# Reading a Helical Binder Against a DUF2017 Domain, One Mutant at a Time

The target is a DUF2017 domain-containing protein from Actinomycetes, and the binder is an 80-residue minibinder made of three helices. Nothing here was measured: the structures are computed models, and every statement about binding is a computational prediction.

Target sequence: MTFYRKGDEIVATFRPEEIDVLRMVVTQVSELVTEGLRADPVFERLFPDIYQDNPVAAAELRRYTEDDLKQAKVDAAAVVLDTLDEHTTLTVEQADAWLRAVNDVRLALGTRLEIGDDFDIEEEYEDADDERGLQISVYGYLSYLQESLIDSLT

Starting binder sequence: MKYRRFLRNYKFDDYFQIAEQFLFALEALKKKGPSGDMIDKLLEAYEELVEDLPEFMKEDGKERLKGYLRFLREKFERLR

Folding the sequences together gives this model.
Amino acid sequence: MTFYRKGDEIVATFRPEEIDVLRMVVTQVSELVTEGLRADPVFERLFPDIYQDNPVAAAELRRYTEDDLKQAKVDAAAVVLDTLDEHTTLTVEQADAWLRAVNDVRLALGTRLEIGDDFDIEEEYEDADDERGLQISVYGYLSYLQESLIDSLT
Amino acid sequence: MKYRRFLRNYKFDDYFQIAEQFLFALEALKKKGPSGDMIDKLLEAYEELVEDLPEFMKEDGKERLKGYLRFLREKFERLR
Repeated sequence: MTFYRKGDEIVATFRPEEIDVLRMVVTQVSELVTEGLRADPVFERLFPDIYQDNPVAAAELRRYTEDDLKQAKVDAAAVVLDTLDEHTTLTVEQADAWLRAVNDVRLALGTRLEIGDDFDIEEEYEDADDERGLQISVYGYLSYLQESLIDSLT
Repeated sequence: MKYRRFLRNYKFDDYFQIAEQFLFALEALKKKGPSGDMIDKLLEAYEELVEDLPEFMKEDGKERLKGYLRFLREKFERLR
């Protein structure tokens, strides 16, 4: 899969297994945003404070925006689920929604995988059981997808 | 090199999301009728974010993020 700019449209072709994985992980993040527990570290990763050195301003901005941000993340996930097909064609606005949804999935999966400053992908993959190894592979695929989308928009 | 390249830029995702949330926050505040002062302060913070981000990233990650931030900035200027 690779995204190409075709006039005003952004297009890609997906294999059935890519479609299945994308539908699964995008749905999981959308459900976490709507139903997830505040204590879940994924939730905090998806809603970081913009004003890191001003907690009063951060709380005020969060009060104004957090519910709308949750809805925006759910809406972006819905764009992916509604447009994803073997032959996918996106407007620029829809491609931007895909970027937001893919980034949310990467943040959620990266949190579950405990990706951090000391993460060594080769060491983690060698030590991983089958499930963790598959998740690392999905994270790598989403990294490629993200890069392809950004390149097509810029 | 597939896993190594794509996974080594894990901090990219956090800064990408922060940039997205700046744009979204400005759009949401515009719809809710906030003072122009709050919008101007967010614009100032966003411009500082754009200038600061590339220094800790690998070069190809910097170019991707810079490209996307320019795209967001163009959308953002339409809100002023």

The site on the target is mostly helical, with a loop running from Phe47 to Gln52. It mixes greasy patches (Leu61, Leu69, Leu99, Ile150) with acidic residues (Asp68, Glu93, Asp96, Glu147, Asp151) and a few basic ones (Arg45, Lys73, Arg100, Arg106).

The binder's helix 1 does most of the touching. Its Phe12 packs on target Gln146 and Ile150, Asp13 pairs with Arg106, Gln17 bonds to Arg45 and Lys73, and Phe24 packs around Leu69. Helix 2 adds Leu42 against Tyr51. Helix 3 adds Arg64, Tyr68, Phe71 and Lys75, near Glu147 and Asp96.

Each mutant below is compared with the parent sequence, meaning the best design so far.

## 1. R64Y and F71K

Both substitutions sit on helix 3. When R64Y and F71K are modeled together, the complex with the target is predicted to be essentially unaffected, and the parent sequence stays as it was. In the parent, Arg64 forms a salt bridge with target Glu147 and packs on Ile150. Tyr64 instead reaches Asp96 with a hydrogen bond and packs on Leu99, Leu153 and Thr154. Phe71 packs on Val92 and Asp96, while Lys71 has no steady contact. The new tyrosine contacts may offset what is lost, but the pair can't be separated.

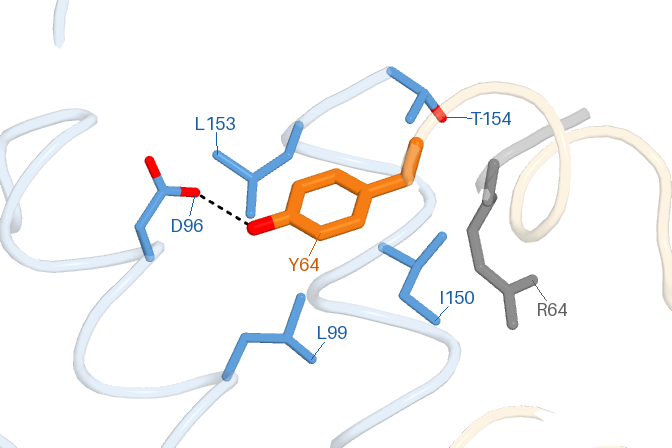
Close-up of R64Y, with the old side chain in gray, the new one in orange and target residues Asp96, Leu99, Ile150, Leu153 and Thr154 in blue. These views use one predicted model apiece and draw its polar contacts as dashes; a bond that most other predictions lack is treated as absent in the text.

## 2. F16I and K41E

F16I is on helix 1 and K41E on helix 2. Together they improve predicted affinity for the target, so both are carried forward. Phe16 packs on target Leu99 and Asn103; the smaller Ile16 keeps only Asn103. Lys41 touches nothing steadily, whereas Glu41 gains a hydrogen bond to Tyr51. Elsewhere, the binder's Arg5 picks up a salt bridge with Asp53. The new polar contacts plausibly help, though the model doesn't show which substitution matters more.

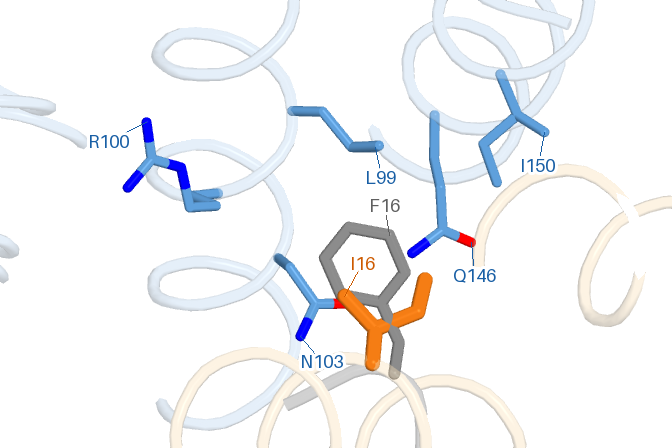
Close-up of F16I, with target residues Leu99, Arg100, Asn103, Gln146 and Ile150.

## 3. L29V, K32S and Y68H

Two of these fall near the end of helix 1 and the third on helix 3. Scored against the parent sequence, the triple mutant is predicted to bind worse, and it is dropped. Leu29 packs on target Leu61 and Tyr64, but Val29 only grazes Leu61. Lys32 makes a salt bridge with Asp68 and a hydrogen bond to the backbone of Tyr64; Ser32 does neither. His68 still packs on Leu99 but loses the hydrogen bond to Asp96. A likely reason is the loss of lysine's positive charge beside an acidic residue, with the other two changes possibly adding to it.

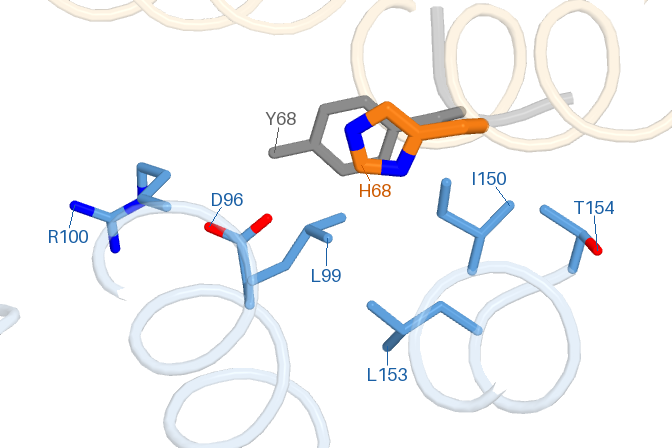
Close-up of Y68H, with target residues Asp96, Leu99, Arg100, Ile150, Leu153 and Thr154.

## 4. Q21F, F22I and R64H

The first two are neighbors on helix 1; the third is on helix 3. Predicted affinity for this mutant goes down, and the parent sequence is kept. Phe21 keeps the packing on target Pro48, Ile50 and Leu69 and adds Leu61, but it can't make Gln21's hydrogen bond to the backbone of Pro48. Ile22 still packs on Ile50, as Phe22 does. His64 holds a hydrogen bond to Asp151 in place of arginine's salt bridge, and no longer packs on Glu147. Extra greasy contact evidently doesn't make up for the whole set of changes, perhaps because polar bonds are given up.

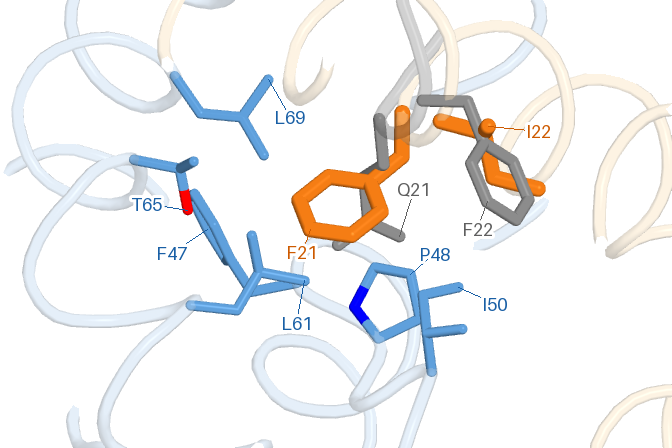
Close-up of Q21F and F22I, with target residues Phe47, Pro48, Ile50, Leu61, Thr65 and Leu69.

## 5. Q17F, A25V and A28G

All three lie along helix 1. Placed in the parent sequence, they shift predicted binding strongly in the unfavorable direction, and none is kept. In the parent, Gln17 bonds to the backbone of target Leu46 and to Lys73, and packs on Pro48 and Leu107. Ala25 and Ala28 come only lightly near Thr65. The model can't place the mutant reliably, so its new contacts can't be read. Phe17 cannot hydrogen-bond through its side chain, which may contribute, but the valine and glycine are not ruled out.

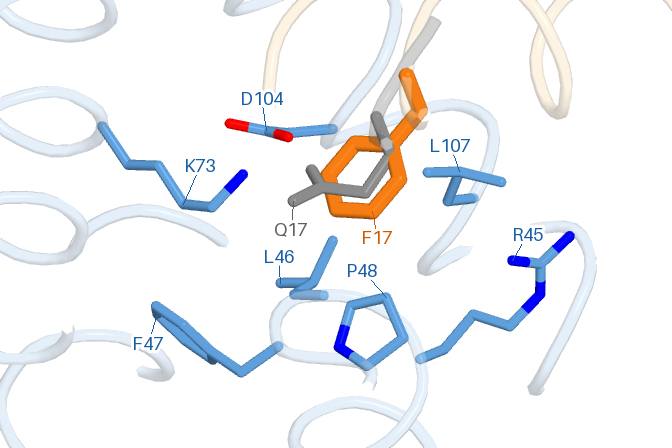
Close-up of Q17F, with target residues Arg45, Leu46, Phe47, Pro48, Lys73, Asp104 and Leu107.

## 6. L42F and R64M

L42F is on helix 2 and R64M on helix 3. When the two are modeled together, the complex is predicted to be strongly destabilized, and the parent sequence stands. Leu42 packs on target Ile50, Tyr51 and Leu61, while Arg64 packs on Glu147 and Ile150 and pairs with Asp151. Again the binder has no trustworthy placement, so the mutant's contacts are unknown. Phenylalanine is bulkier than leucine and methionine carries no charge; either could be at fault.

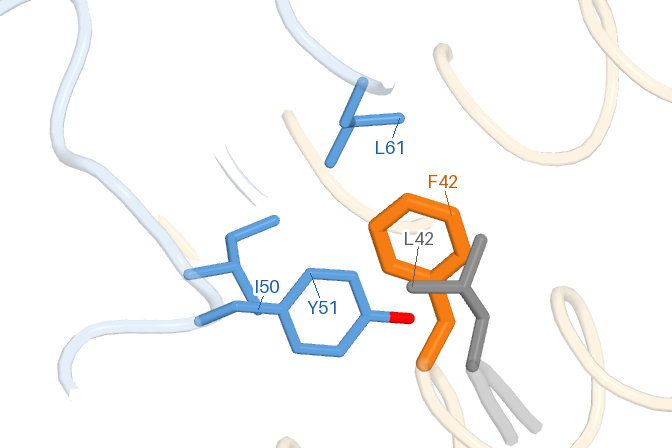
Close-up of L42F, with target residues Ile50, Tyr51 and Leu61.

## 7. Q17N and E63R

Q17N is on helix 1 and E63R on helix 3. The pair improves predicted affinity for the target, and both substitutions join the parent sequence. Asn17 keeps the hydrogen bond to target Lys73 and the packing on Leu107, and it now bonds to the backbones of both Arg45 and Leu46. It does give up Pro48. Glu63 has no steady contact, and Arg63 only brushes Asp151. The shorter amide seems to suit this polar spot, while trading a negative charge for a positive one near an acidic residue may also help.

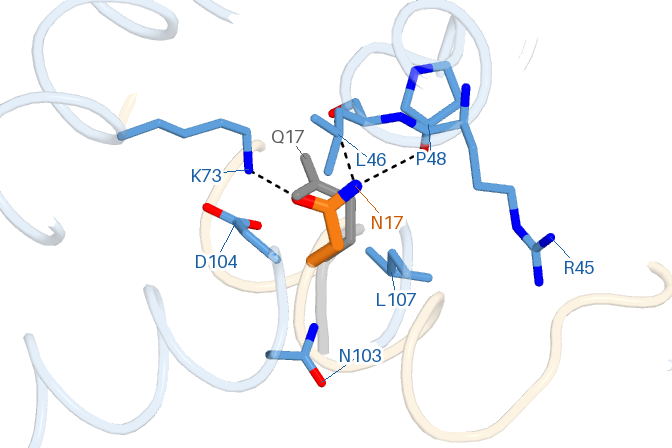
Close-up of Q17N, with target residues Arg45, Leu46, Pro48, Lys73, Asn103, Asp104 and Leu107.

## 8. D13M, F24I and R64Y

The first two are on helix 1, the third on helix 3. Scored against the parent sequence, this mutant is judged worse in the prediction, and it is set aside. Asp13 has a salt bridge with target Arg106 and a hydrogen bond to Gln146. Met13 loses both, though it still packs on Arg106 and Leu107. Ile24 keeps Phe24's contacts with Leu69 and Ala72 and adds Asp68. Tyr64 packs on Ile150 but has no salt bridge to Asp151. Two charged pairs vanish at once, a reasonable explanation for the drop.

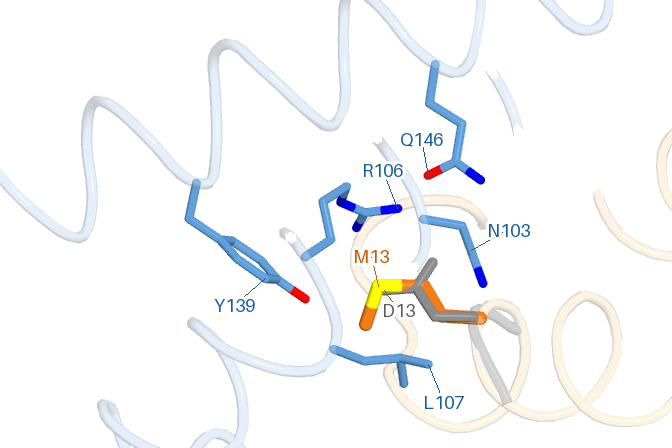
Close-up of D13M, with target residues Asn103, Arg106, Leu107, Tyr139 and Gln146.

## 9. N17S, R64L and F71Y

N17S is on helix 1; the other two are on helix 3. Predicted affinity goes down, so the parent sequence is unchanged. Ser17 keeps a hydrogen bond to the backbone of target Arg45 but loses Leu46, Lys73 and Leu107. Leu64 still packs on Glu147 and Ile150, without the salt bridge to Asp151. Tyr71 stays on Leu153 but leaves Val92 and Asp96. Serine's shorter side chain probably can't cover what asparagine does, though the helix 3 changes may share the blame.

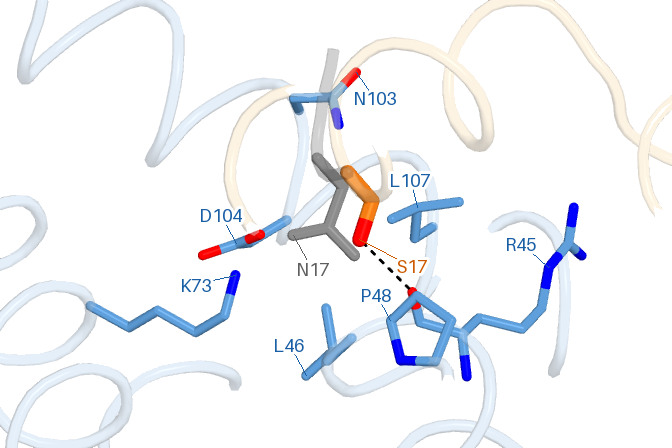
Close-up of N17S, with target residues Arg45, Leu46, Pro48, Lys73, Asn103, Asp104 and Leu107.

## 10. N17G, A25T and K75L

Two substitutions are on helix 1 and one is on helix 3. In the parent sequence, they shift predicted binding unfavorably and are not kept. Gly17 has no side chain to bond with, so asparagine's links to target Arg45, Leu46 and Lys73 all go. Thr25 packs on Leu61, a modest gain. Leu75 still packs on Glu93 and Asp96 but can't form lysine's salt bridges with them. Lost polar and charged partners fit the result, without showing which loss counts most.

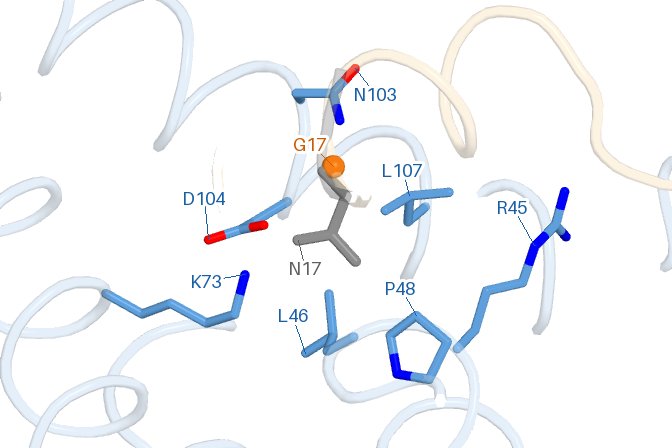
Close-up of N17G, with target residues Arg45, Leu46, Pro48, Lys73, Asn103, Asp104 and Leu107.

## 11. Y3G and F12Y

Both changes are on helix 1. When they are modeled together, the complex is predicted to be destabilized, and the parent sequence remains. Tyr3 packs on target Tyr51, while Gly3 only skims Asp53. Tyr12 still packs on Ile150 but no longer on Gln146, and the neighboring Asp13 loses its hydrogen bond to Gln146. Removing an aromatic side chain at position 3 is an obvious cost; the added hydroxyl at position 12 may be another.

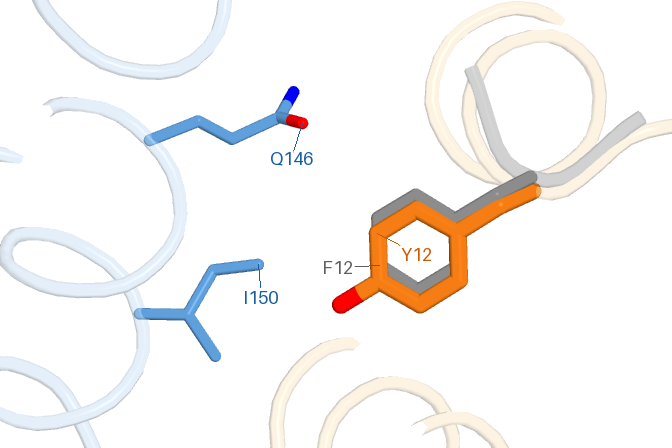
Close-up of F12Y, with target residues Gln146 and Ile150.

## 12. F24A, G67A and Y68Q

F24A is on helix 1, and the other two are adjacent on helix 3. The trio weakens predicted affinity for the target and is discarded. Phe24 packs on target Leu69 and Ala72; Ala24 holds only Leu69. Ala67 adds just a light touch on Ile150. Gln68 packs on Ile150 but gives up Tyr68's hydrogen bond to Asp96 and its packing on Leu99 and Leu153. Two large aromatic side chains are lost here, and the reduced contact surface likely explains much of the decline.

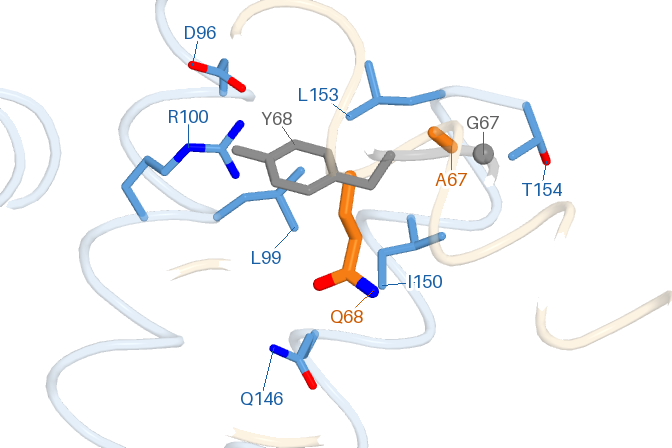
Close-up of Y68Q and G67A, with target residues Asp96, Leu99, Arg100, Gln146, Ile150, Leu153 and Thr154.

## 13. F6Y, I18M and P34A

F6Y and I18M are on helix 1, and P34A is in the loop that follows it. Scored against the parent sequence, the mutant is predicted to bind better, and all three are carried forward. Phe6 packs on target Ile50, whereas Tyr6 packs on Ser143. Met18 makes lighter contact with Pro48 than Ile18 does. Ala34 newly packs on Tyr64, where Pro34 touches nothing steadily. A tyrosine suits a polar neighbor such as serine, but the contacts don't settle which substitution drives the gain.

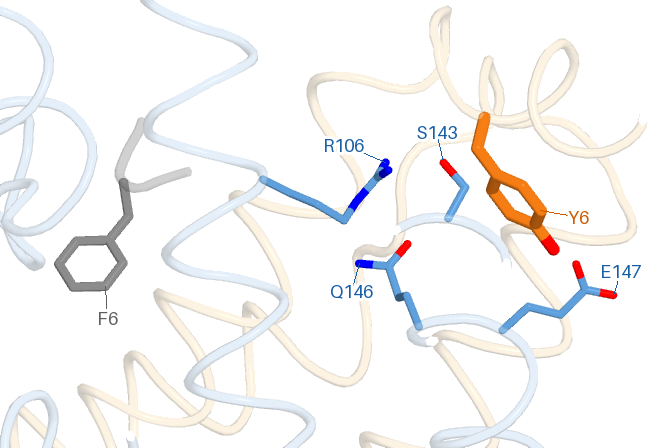
Close-up of F6Y, with target residues Arg106, Ser143, Gln146 and Glu147.

## 14. M38R, R64N and L72R

M38R is on helix 2; the others are on helix 3. Predicted affinity goes down, and the parent sequence holds. Met38 packs on target Glu60 and Tyr64, while Arg38 barely reaches Glu60. Asn64 is too short to keep arginine's packing and has no charge to pair with Asp151. Arg72 does gain a salt bridge with Asp96, but it also sits near the like-charged Arg100. On helix 1, Lys32 loses its bonds to Tyr64 and Asp68. One new salt bridge apparently doesn't repay these losses.

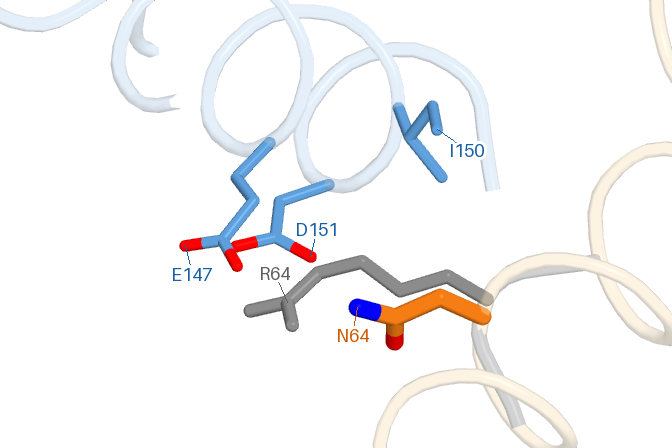
Close-up of R64N, with target residues Glu147, Ile150 and Asp151.

## 15. E20A and E59K

E20A is on helix 1 and E59K on helix 3. Placed in the parent sequence, the pair shifts predicted binding favorably, and both are kept. Glu20 packs on target Arg100 but lies close to Asp96, which has the same charge. Ala20 still packs on Arg100 without that repulsion, a likely source of the gain. Position 59 has no steady contact before or after, so any effect of Lys59 isn't visible at the interface. Lys31 also gains a salt bridge with Asp68.

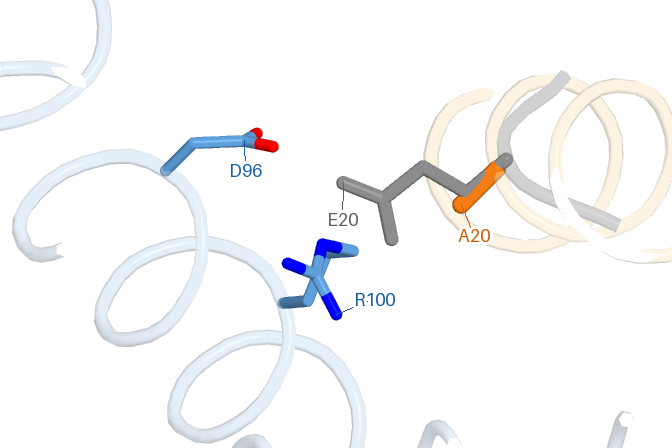
Close-up of E20A, with target residues Asp96 and Arg100.

## 16. A25T and R64S

A25T is on helix 1, R64S on helix 3. When both are modeled, the complex is predicted to be destabilized, so neither is adopted. Ala25 packs on target Thr65; Thr25 moves to Ile50 and Leu61. Arg64 has salt bridges with Glu147 and Asp151, and the short, uncharged Ser64 has none. The whole binder also shifts, and Met38 and Ala34 lose their packing on Tyr64. Losing the arginine's charge is a sensible suspect, but the shift blurs the picture.

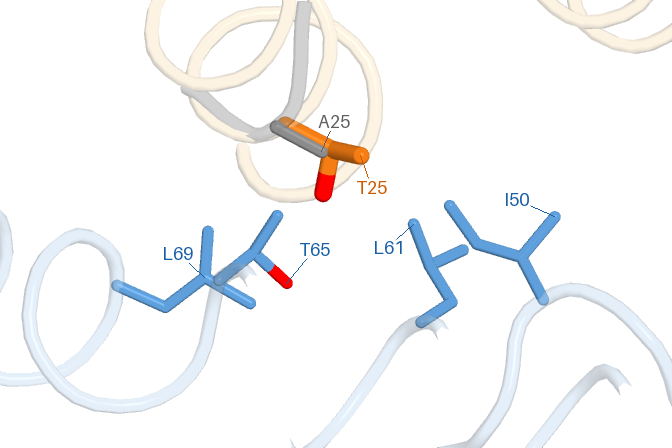
Close-up of A25T, with target residues Ile50, Leu61, Thr65 and Leu69.

## 17. K2R and F12K

K2R is near the start of the chain, F12K on helix 1. Together they weaken predicted affinity for the target, and the parent sequence stays. Arg2 gains packing on target Tyr51. Lys12 forms a salt bridge with Glu147 and a hydrogen bond to Gln146, but it abandons Phe12's packing on Ile150, and Arg64 loses that contact too. The greasy aromatic seems worth more here than a new charged pair.

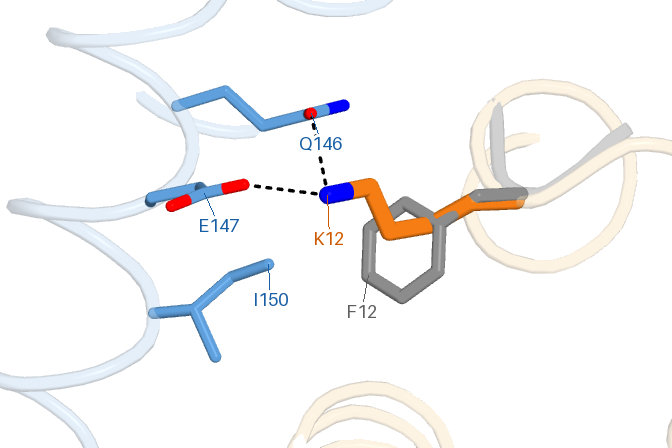
Close-up of F12K, with target residues Gln146, Glu147 and Ile150.

## 18. L7Y, A20E and A34V

Two changes are on helix 1, and A34V is in the loop after it. Scored against the parent sequence, the mutant is judged worse in the prediction and is not kept. Leu7 packs on target Ile121, Tyr139 and Gly140, but Tyr7 only grazes Tyr139 and Arg106. Glu20 regains a salt bridge with Arg100, yet again sits near like-charged Asp96. Val34 packs on Tyr64 just as Ala34 does. The poorer fit of the larger tyrosine and the returning repulsion are both plausible causes.

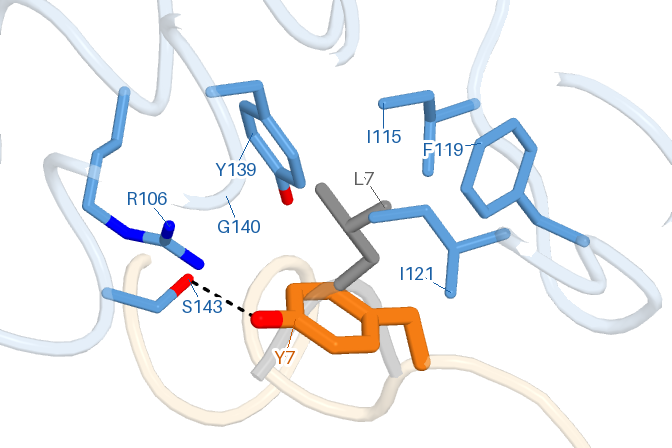
Close-up of L7Y, with target residues Arg106, Ile115, Phe119, Ile121, Tyr139, Gly140 and Ser143.

## 19. A28I and F71Y

A28I is on helix 1, F71Y on helix 3. Predicted affinity for the mutant goes down, and the parent sequence is retained. Ile28 keeps Ala28's packing on target Thr65 and Asp68 and adds Leu69. Around it, though, Ala25 and Leu29 lose Thr65, and Lys31 loses its salt bridge with Asp68. Tyr71 keeps Val92 and Asp96 but drops Leu153. The bulkier isoleucine may crowd its neighbors, costing more than it adds.

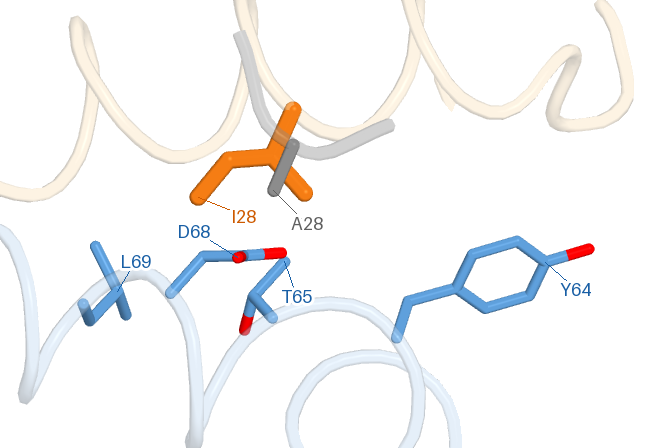
Close-up of A28I, with target residues Tyr64, Thr65, Asp68 and Leu69.

## The final design

The best design overall is the parent sequence left standing after the last mutant. It carries F6Y, F16I, Q17N, I18M, E20A, P34A, K41E, E59K and E63R, and it is predicted to bind far better than the starting binder.

Final binder sequence: MKYRRYLRNYKFDDYINMAAQFLFALEALKKKGASGDMIDELLEAYEELVEDLPEFMKKDGKRRLKGYLRFLREKFERLR

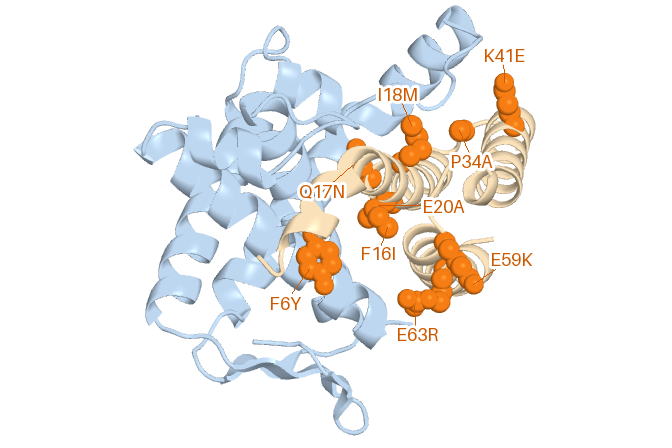
The whole final complex, with the target in pale blue, the binder in pale orange and the side chains that differ from the start shown as orange spheres.

## What this target wants from a binder

The predictions favor a first helix that alternates greasy and polar contacts. Position 17 is the best-sampled spot on it: asparagine, bonding to Leu46 and Lys73 of the target, came with a gain, while phenylalanine, serine and glycine all came with losses. Position 12 favors phenylalanine against Ile150 and Gln146, since neither tyrosine nor lysine came out ahead. Leucine at 7, aspartate at 13 facing Arg106, and phenylalanine at 24 also look worth keeping, though their replacements were only tested in company.

Position 20 seems to prefer a small neutral residue. Alanine avoids placing a negative charge beside Asp96, and the mutant that restored glutamate fared worse. Positions 25 and 28 are best left as alanine on present evidence, because no replacement there accompanied an improvement.

The acidic patches call for basic side chains: Lys32 near Asp68, Lys75 near Glu93 and Asp96, and Arg64 near Glu147 and Asp151. No replacement of Arg64 came with a gain, although R64Y alongside F71K was neutral, so this preference isn't absolute. Tyr68, which bonds to Asp96 and packs on Leu99, is favored over histidine or glutamine. Phe71 is a reasonable default, with the same neutral pair as a caution. On helix 2, Leu42 fits beside Ile50 and Tyr51, and Glu41 was part of a favorable pair.

What to avoid, according to these models, is giving up a salt bridge or a well-packed aromatic for a little extra greasy contact, placing like charges together, and adding bulk where alanine already fits. Most substitutions were tested in groups, so single mutants would be the natural way to firm up these lessons, and only experiment can show whether the design binds at all.